Interviewer: The target is a PEGA domain-containing protein: MRKTLLLGTLMIFAGAAQAEDLPLFNVSCPGNLAVSSDQGGPVYINGEAVASSAVDDRHFQVKTAQINLFISLEDDDSVTVQYSDQHGASGVCEAIDD

The starting design is an 85-residue minibinder: SYMLEQMTEDLIREFEAEPDPNKYIEYTINWVNEVKDRYSAKDLLEAAKRVLEAMKALGAPEIVMDFIQNFLENVIAARAAAENQ

How does it sit on the target?

Designer: All structures and binding outcomes here come from computed models of the complex, not from measurement. The binder lays helices 2 and 4 across the target's strands. On helix 2, Asn22 and Ile25 meet target Phe70, Lys23 forms a salt bridge with target Glu74, and Ile29 touches target Ser90. Helix 4 contributes Ile63, Phe67, Phe71, Asn74 and Val75, stretching from target Val55 to the target's loop at Gln86.

Interviewer: Does I25L raise binding?

Designer: It does, by a large predicted margin. Binder Leu25 keeps isoleucine's contact with target Phe70 and also reaches target Gln82, while the backbone of binder Ile63 gains a hydrogen bond to target Gln61. Leucine branches farther from the backbone, which may suit this surface better. This becomes the best design so far.

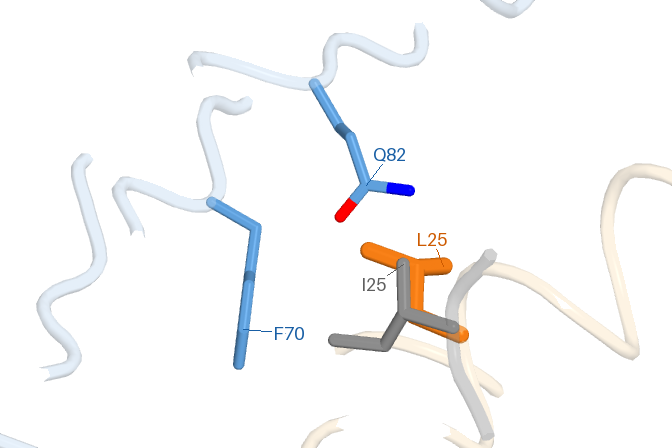
I25L beside target Phe70 and Gln82, with the old side chain gray, the new one orange and target residues blue. Dashes in these pictures mark polar contacts in a single prediction; the text goes by what most predictions agree on, which may be fewer bonds.

Interviewer: Judge the N74K design: does binding drop?

Designer: Yes, predicted binding drops sharply. Binder Asn74 hydrogen-bonds to the backbone of target Asp85 and rests against target Gln86. Lysine keeps only the Gln86 contact, suggesting that the short amide's bond matters. Asparagine stays.

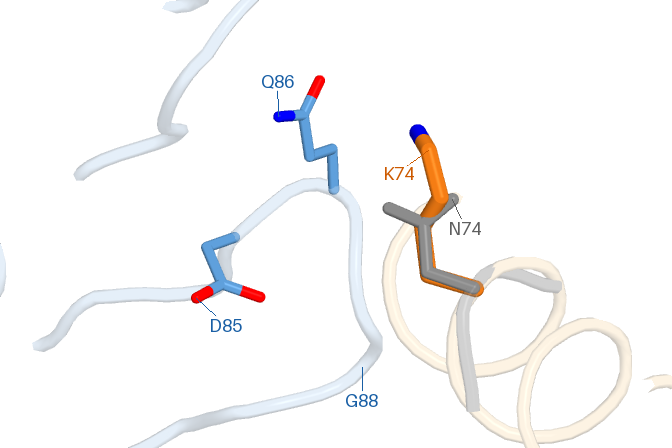
N74K with target Asp85, Gln86 and Gly88.

Interviewer: Weaker or stronger: the binder with N22Y?

Designer: Much weaker, as modelled. Binder Asn22 hydrogen-bonds to target Asp56 and His59 and lies against His59 and Phe70. With tyrosine, this design has no reliable placement on the target, so its contacts cannot explain the loss. It is set aside.

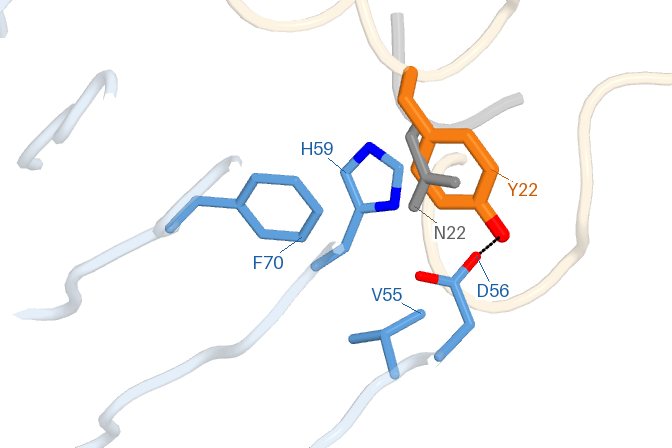
N22Y with target Val55, Asp56, His59 and Phe70.

Interviewer: Is binding lost with D20N?

Designer: Yes, computed binding declines steeply. Asp20, in a binder loop, only grazes target His59, and asparagine makes no consistent contact. So little contact hardly explains the result. Perhaps the charge helps stabilise the start of helix 2. Aspartate is kept.

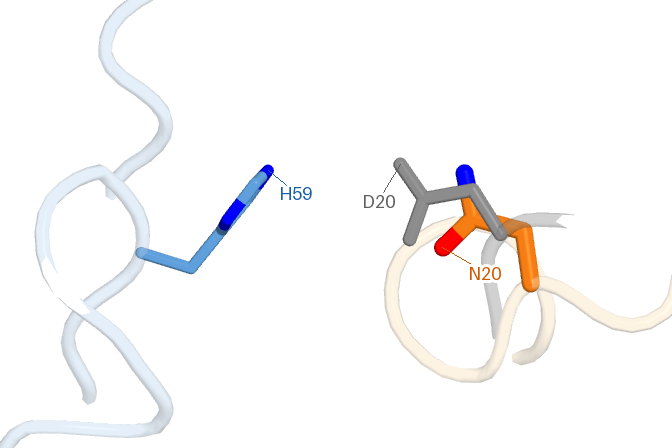
D20N near target His59.

Interviewer: How should V75A rank against the best design so far?

Designer: Far below it in predicted binding. Binder Val75 sits against target Gly88, which alanine scarcely reaches. Glycine has no side chain, so the binder probably has to supply the bulk here. Valine remains.

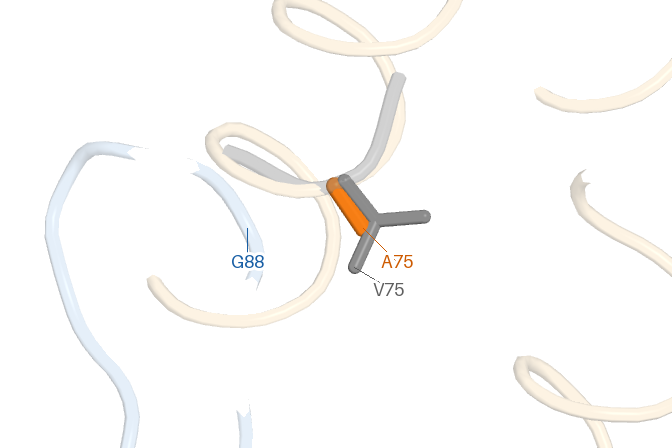
V75A beside target Gly88.

Interviewer: Summarise what L25K with F71L does to binding.

Designer: Greatly reduced binding is predicted. Binder Leu25 covers target Phe70 and Gln82, and binder Phe71 covers target Ser84 and Ser90, but the new design cannot be placed with confidence. Burying a charge or losing a ring could each be costly. Their effects cannot be separated, and neither substitution is kept.

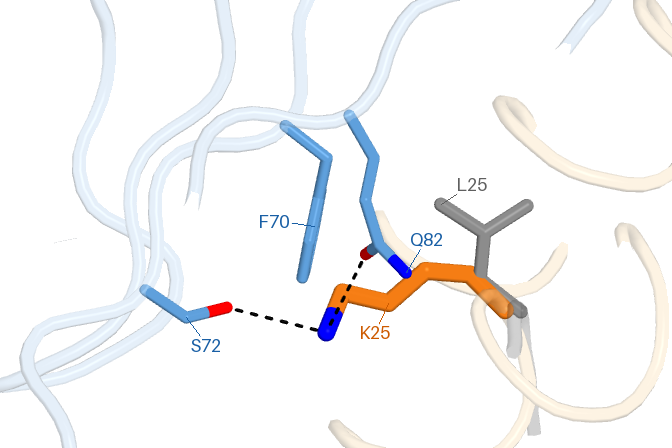
L25K with target Phe70, Ser72 and Gln82.

Interviewer: Does L25W raise binding?

Designer: It doesn't; it lowers predicted binding considerably. Binder Trp25 still touches target Phe70 and Gln82 and adds Ser84, so lost contacts are no explanation. The large ring may keep the helices from seating well. Leucine stays.

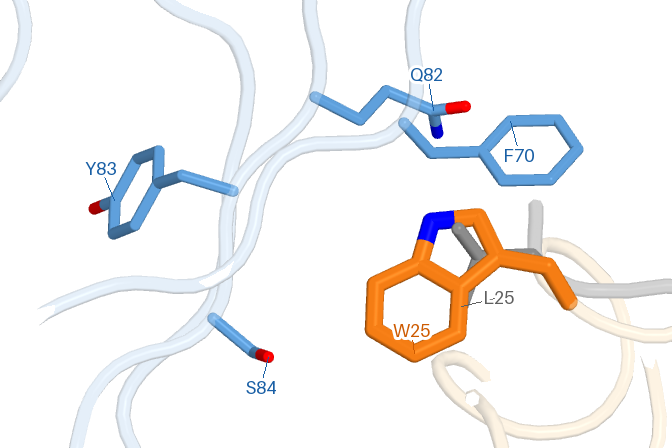
L25W with target Phe70, Gln82, Tyr83 and Ser84.

Interviewer: Judge I63F with F67W: does binding drop?

Designer: Yes, it is expected to drop a long way. Binder Ile63 touches target Val55 and Gln61, while binder Phe67 lies across target Gln61, Asn68, Leu69 and Phe70. Enlarging both leaves no trustworthy arrangement of the complex. Crowding is plausible, though neither substitution can be singled out, and both are discarded.

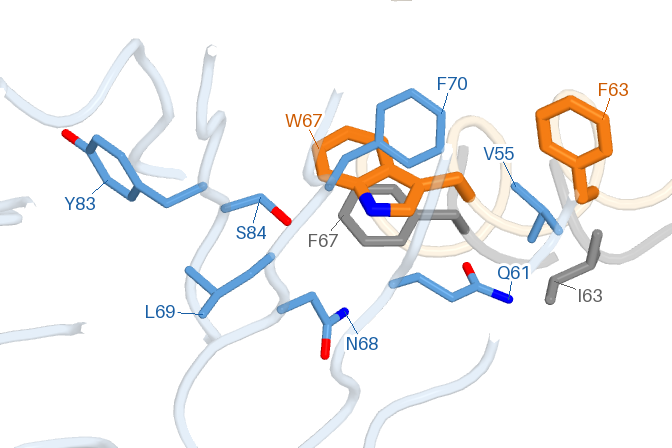
I63F and F67W amid target residues including Val55, Gln61, Asn68 and Phe70.

Interviewer: Weaker or stronger: F67S with F71T?

Designer: Far weaker, by prediction. These binder rings span the target's strands from Gln61 to Ser90. With small polar residues in their place, the binder's position becomes uncertain, possibly because helix 4 loses too much nonpolar surface. The pair is not carried forward.

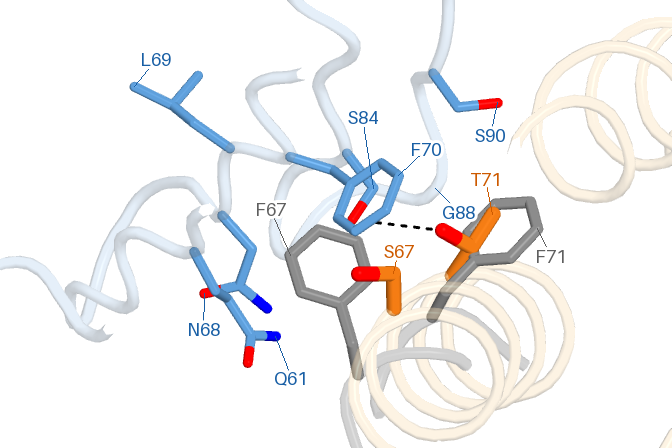
F67S and F71T amid target residues including Gln61, Phe70, Ser84 and Ser90.

Interviewer: Is binding lost with L25A and E26N?

Designer: Yes, modelled binding falls heavily. Binder Leu25 rests on target Phe70 and Gln82, whereas binder Glu26 merely brushes Gln82. The new design gives no dependable contacts to compare. Losing leucine's bulk could matter, but the pair does not isolate it. Neither is retained.

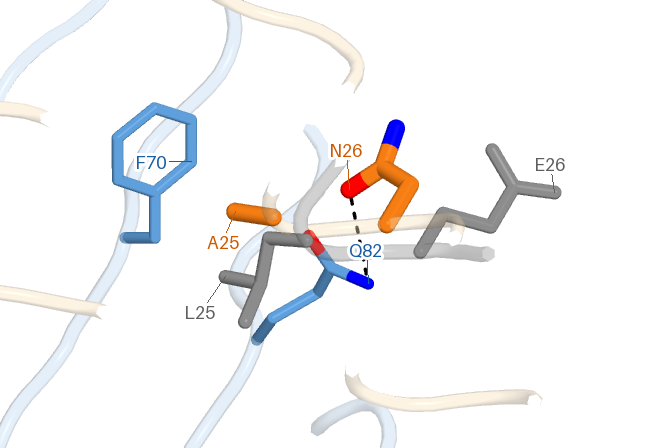
L25A and E26N with target Phe70 and Gln82.

Interviewer: Where does I63A rank against the best design so far?

Designer: Above it in predicted binding, so it takes over. Binder Ala63 still touches target Val55 and keeps the backbone hydrogen bond to target Gln61, giving up isoleucine's packing against that glutamine. A smaller side chain may let helix 4 settle more easily, and alanine also favors helices.

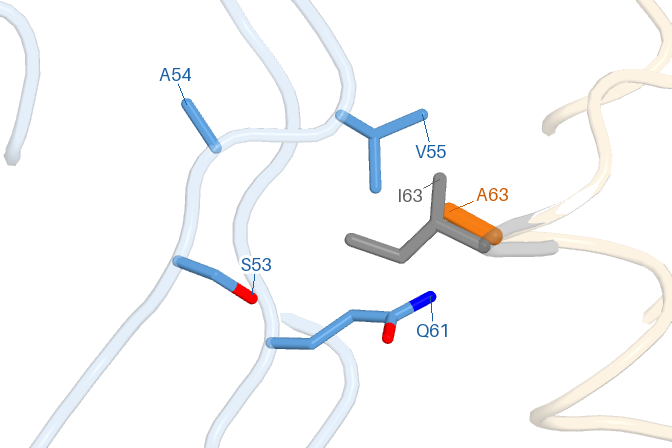
I63A with target Ser53, Ala54, Val55 and Gln61.

Interviewer: Summarise the consequence of N22Y with F71M.

Designer: Enhanced binding is predicted, making this the best design so far. Binder Tyr22 keeps the hydrogen bond to target Asp56 and the packing against His59 and Phe70, loses the bond to His59, and reaches Val55. Binder Met71 covers target Ser84 and Ser90, as phenylalanine does.

The surrounding interface shifts too. Binder Ile29 reaches target Gln82, binder Asn33 hydrogen-bonds to the backbone of target Ser90, and binder Phe67 trades target Gln61 for Tyr83. Binder Ala63 loses its bond to target Gln61, and binder Val64 leaves target Phe70. Since N22Y alone fares badly in the earlier design, tyrosine may need flexible Met71, small Ala63 or both to fit. Neither new substitution earns the credit alone.

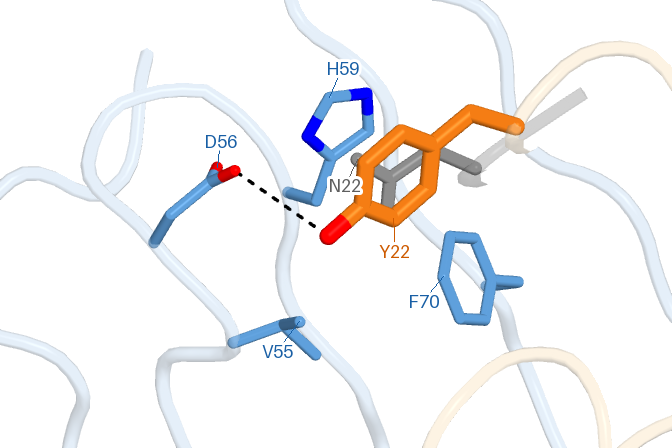
N22Y among target Val55, Asp56, His59 and Phe70.

Interviewer: Does K36M raise binding?

Designer: It doesn't; computed binding is about flat. Lys36, on binder helix 2, skims target Gly88 and Ala89. Methionine settles more firmly against Gly88, but that uncharged contact apparently adds little. Lysine stays.

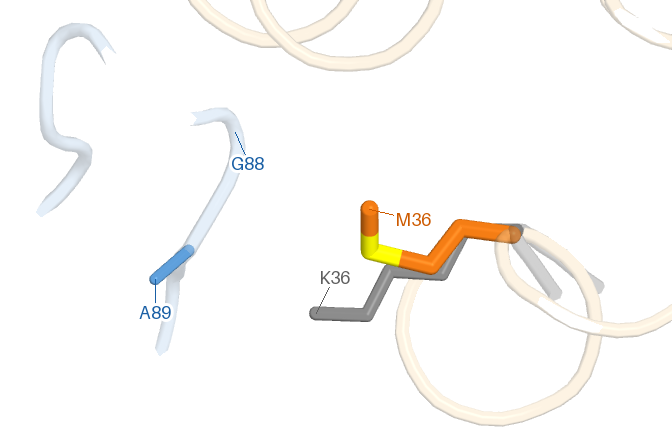
K36M beside target Gly88 and Ala89.

Interviewer: Judge L25F: does binding drop?

Designer: Yes, it drops in the prediction. Binder Phe25 meets target Phe70 and Gln82 just as leucine does, but two hydrogen bonds disappear: binder Tyr22 to target Asp56, and binder Asn33 to target Ser90. The ring may nudge helix 2 out of position, so leucine is kept.

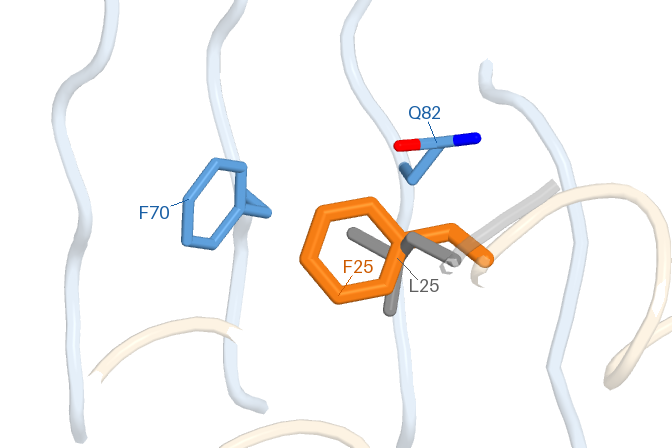
L25F with target Phe70 and Gln82.

Interviewer: Weaker or stronger: the binder with E26D?

Designer: Neither, as modelled. Either acid at binder position 26 makes only glancing contact with target Gln82, which may be why shortening it matters little. Glutamate remains.

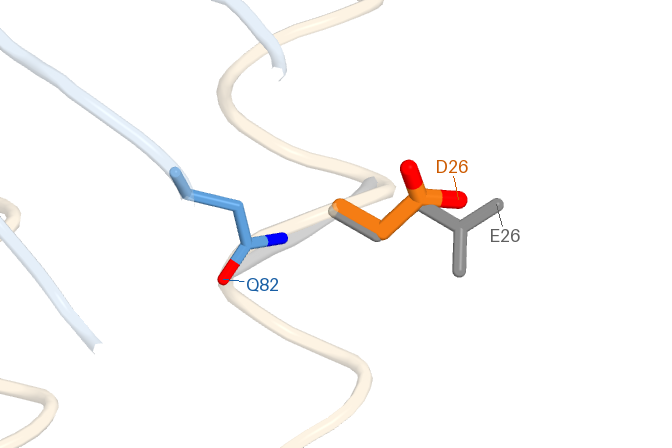
E26D near target Gln82.

Interviewer: Is binding lost with F67P?

Designer: Yes, predicted binding declines. Binder Phe67 lies against target Asn68, Leu69, Phe70, Tyr83 and Ser84, while proline just brushes target Gln61. Binder Ala63 regains its backbone bond to Gln61, but binder Tyr22 loses its bond to target Asp56. The missing ring is a likely cause, and proline may also distort helix 4. Phenylalanine stays.

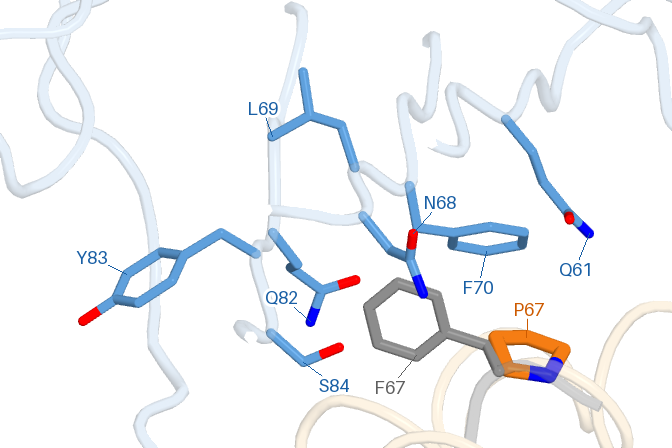
F67P amid target residues including Gln61, Asn68, Phe70 and Tyr83.

Interviewer: How should K23D with A63G rank against the best design so far?

Designer: About level in predicted binding. Binder Asp23 loses lysine's salt bridge to target Glu74 and finds no lasting partner. Binder Gly63 leaves target Val55 but makes a backbone hydrogen bond to target Gln61. The effects could be small or could cancel, and the pair is not adopted.

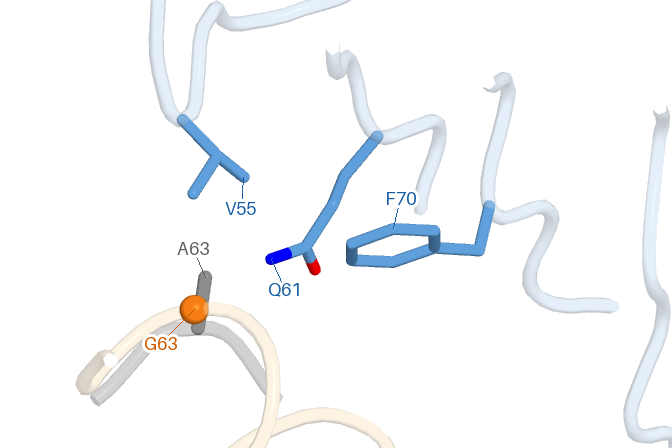
A63G with target Val55, Gln61 and Phe70.

Interviewer: Which design is best overall?

Designer: The one carrying N22Y, I25L, I63A and F71M: SYMLEQMTEDLIREFEAEPDPYKYLEYTINWVNEVKDRYSAKDLLEAAKRVLEAMKALGAPEAVMDFIQNMLENVIAARAAAENQ

Its predicted binding ranks far above the start's, and its interface is modelled with confidence.

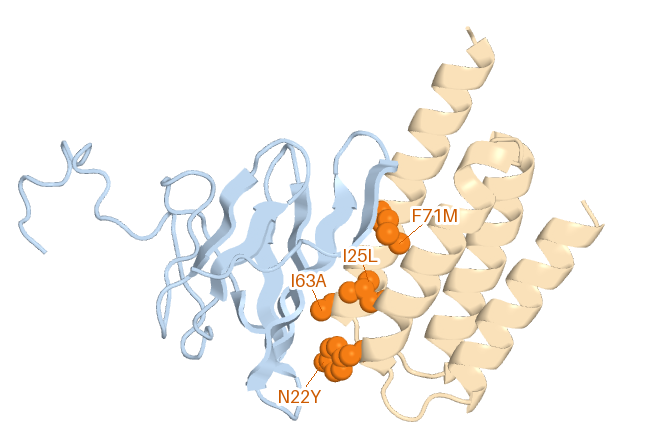
The whole final complex, with the target pale blue, the binder pale orange and side chains that differ from the start as orange spheres.

Interviewer: What does this target want from a binder?

Designer: The predictions favor well-sized nonpolar side chains across its strands, flanked by hydrogen bonds. On binder helix 2, that means leucine at 25, against target Phe70 and Gln82, supported by binder Ile29 and Asn33 at target Ser90. Binder position 22 suits a side chain that hydrogen-bonds to target Asp56, with tyrosine favored only in the company of Ala63 and Met71.

On binder helix 4, they favor small alanine at 63, a phenyl ring at 67, and methionine at 71 when paired with Tyr22. Binder Asn70 bonds to target Asn68, binder Asn74 holds the backbone of target Asp85, and binder Val75 supplies bulk against target Gly88.

Within the binder, the predictions argue against aromatic rings at 25, proline at 67, lysine at 74, alanine at 75, enlarging 63 and 67 together, and making both 67 and 71 small and polar. They also favor keeping Asp20 over asparagine, even though it hardly meets the target.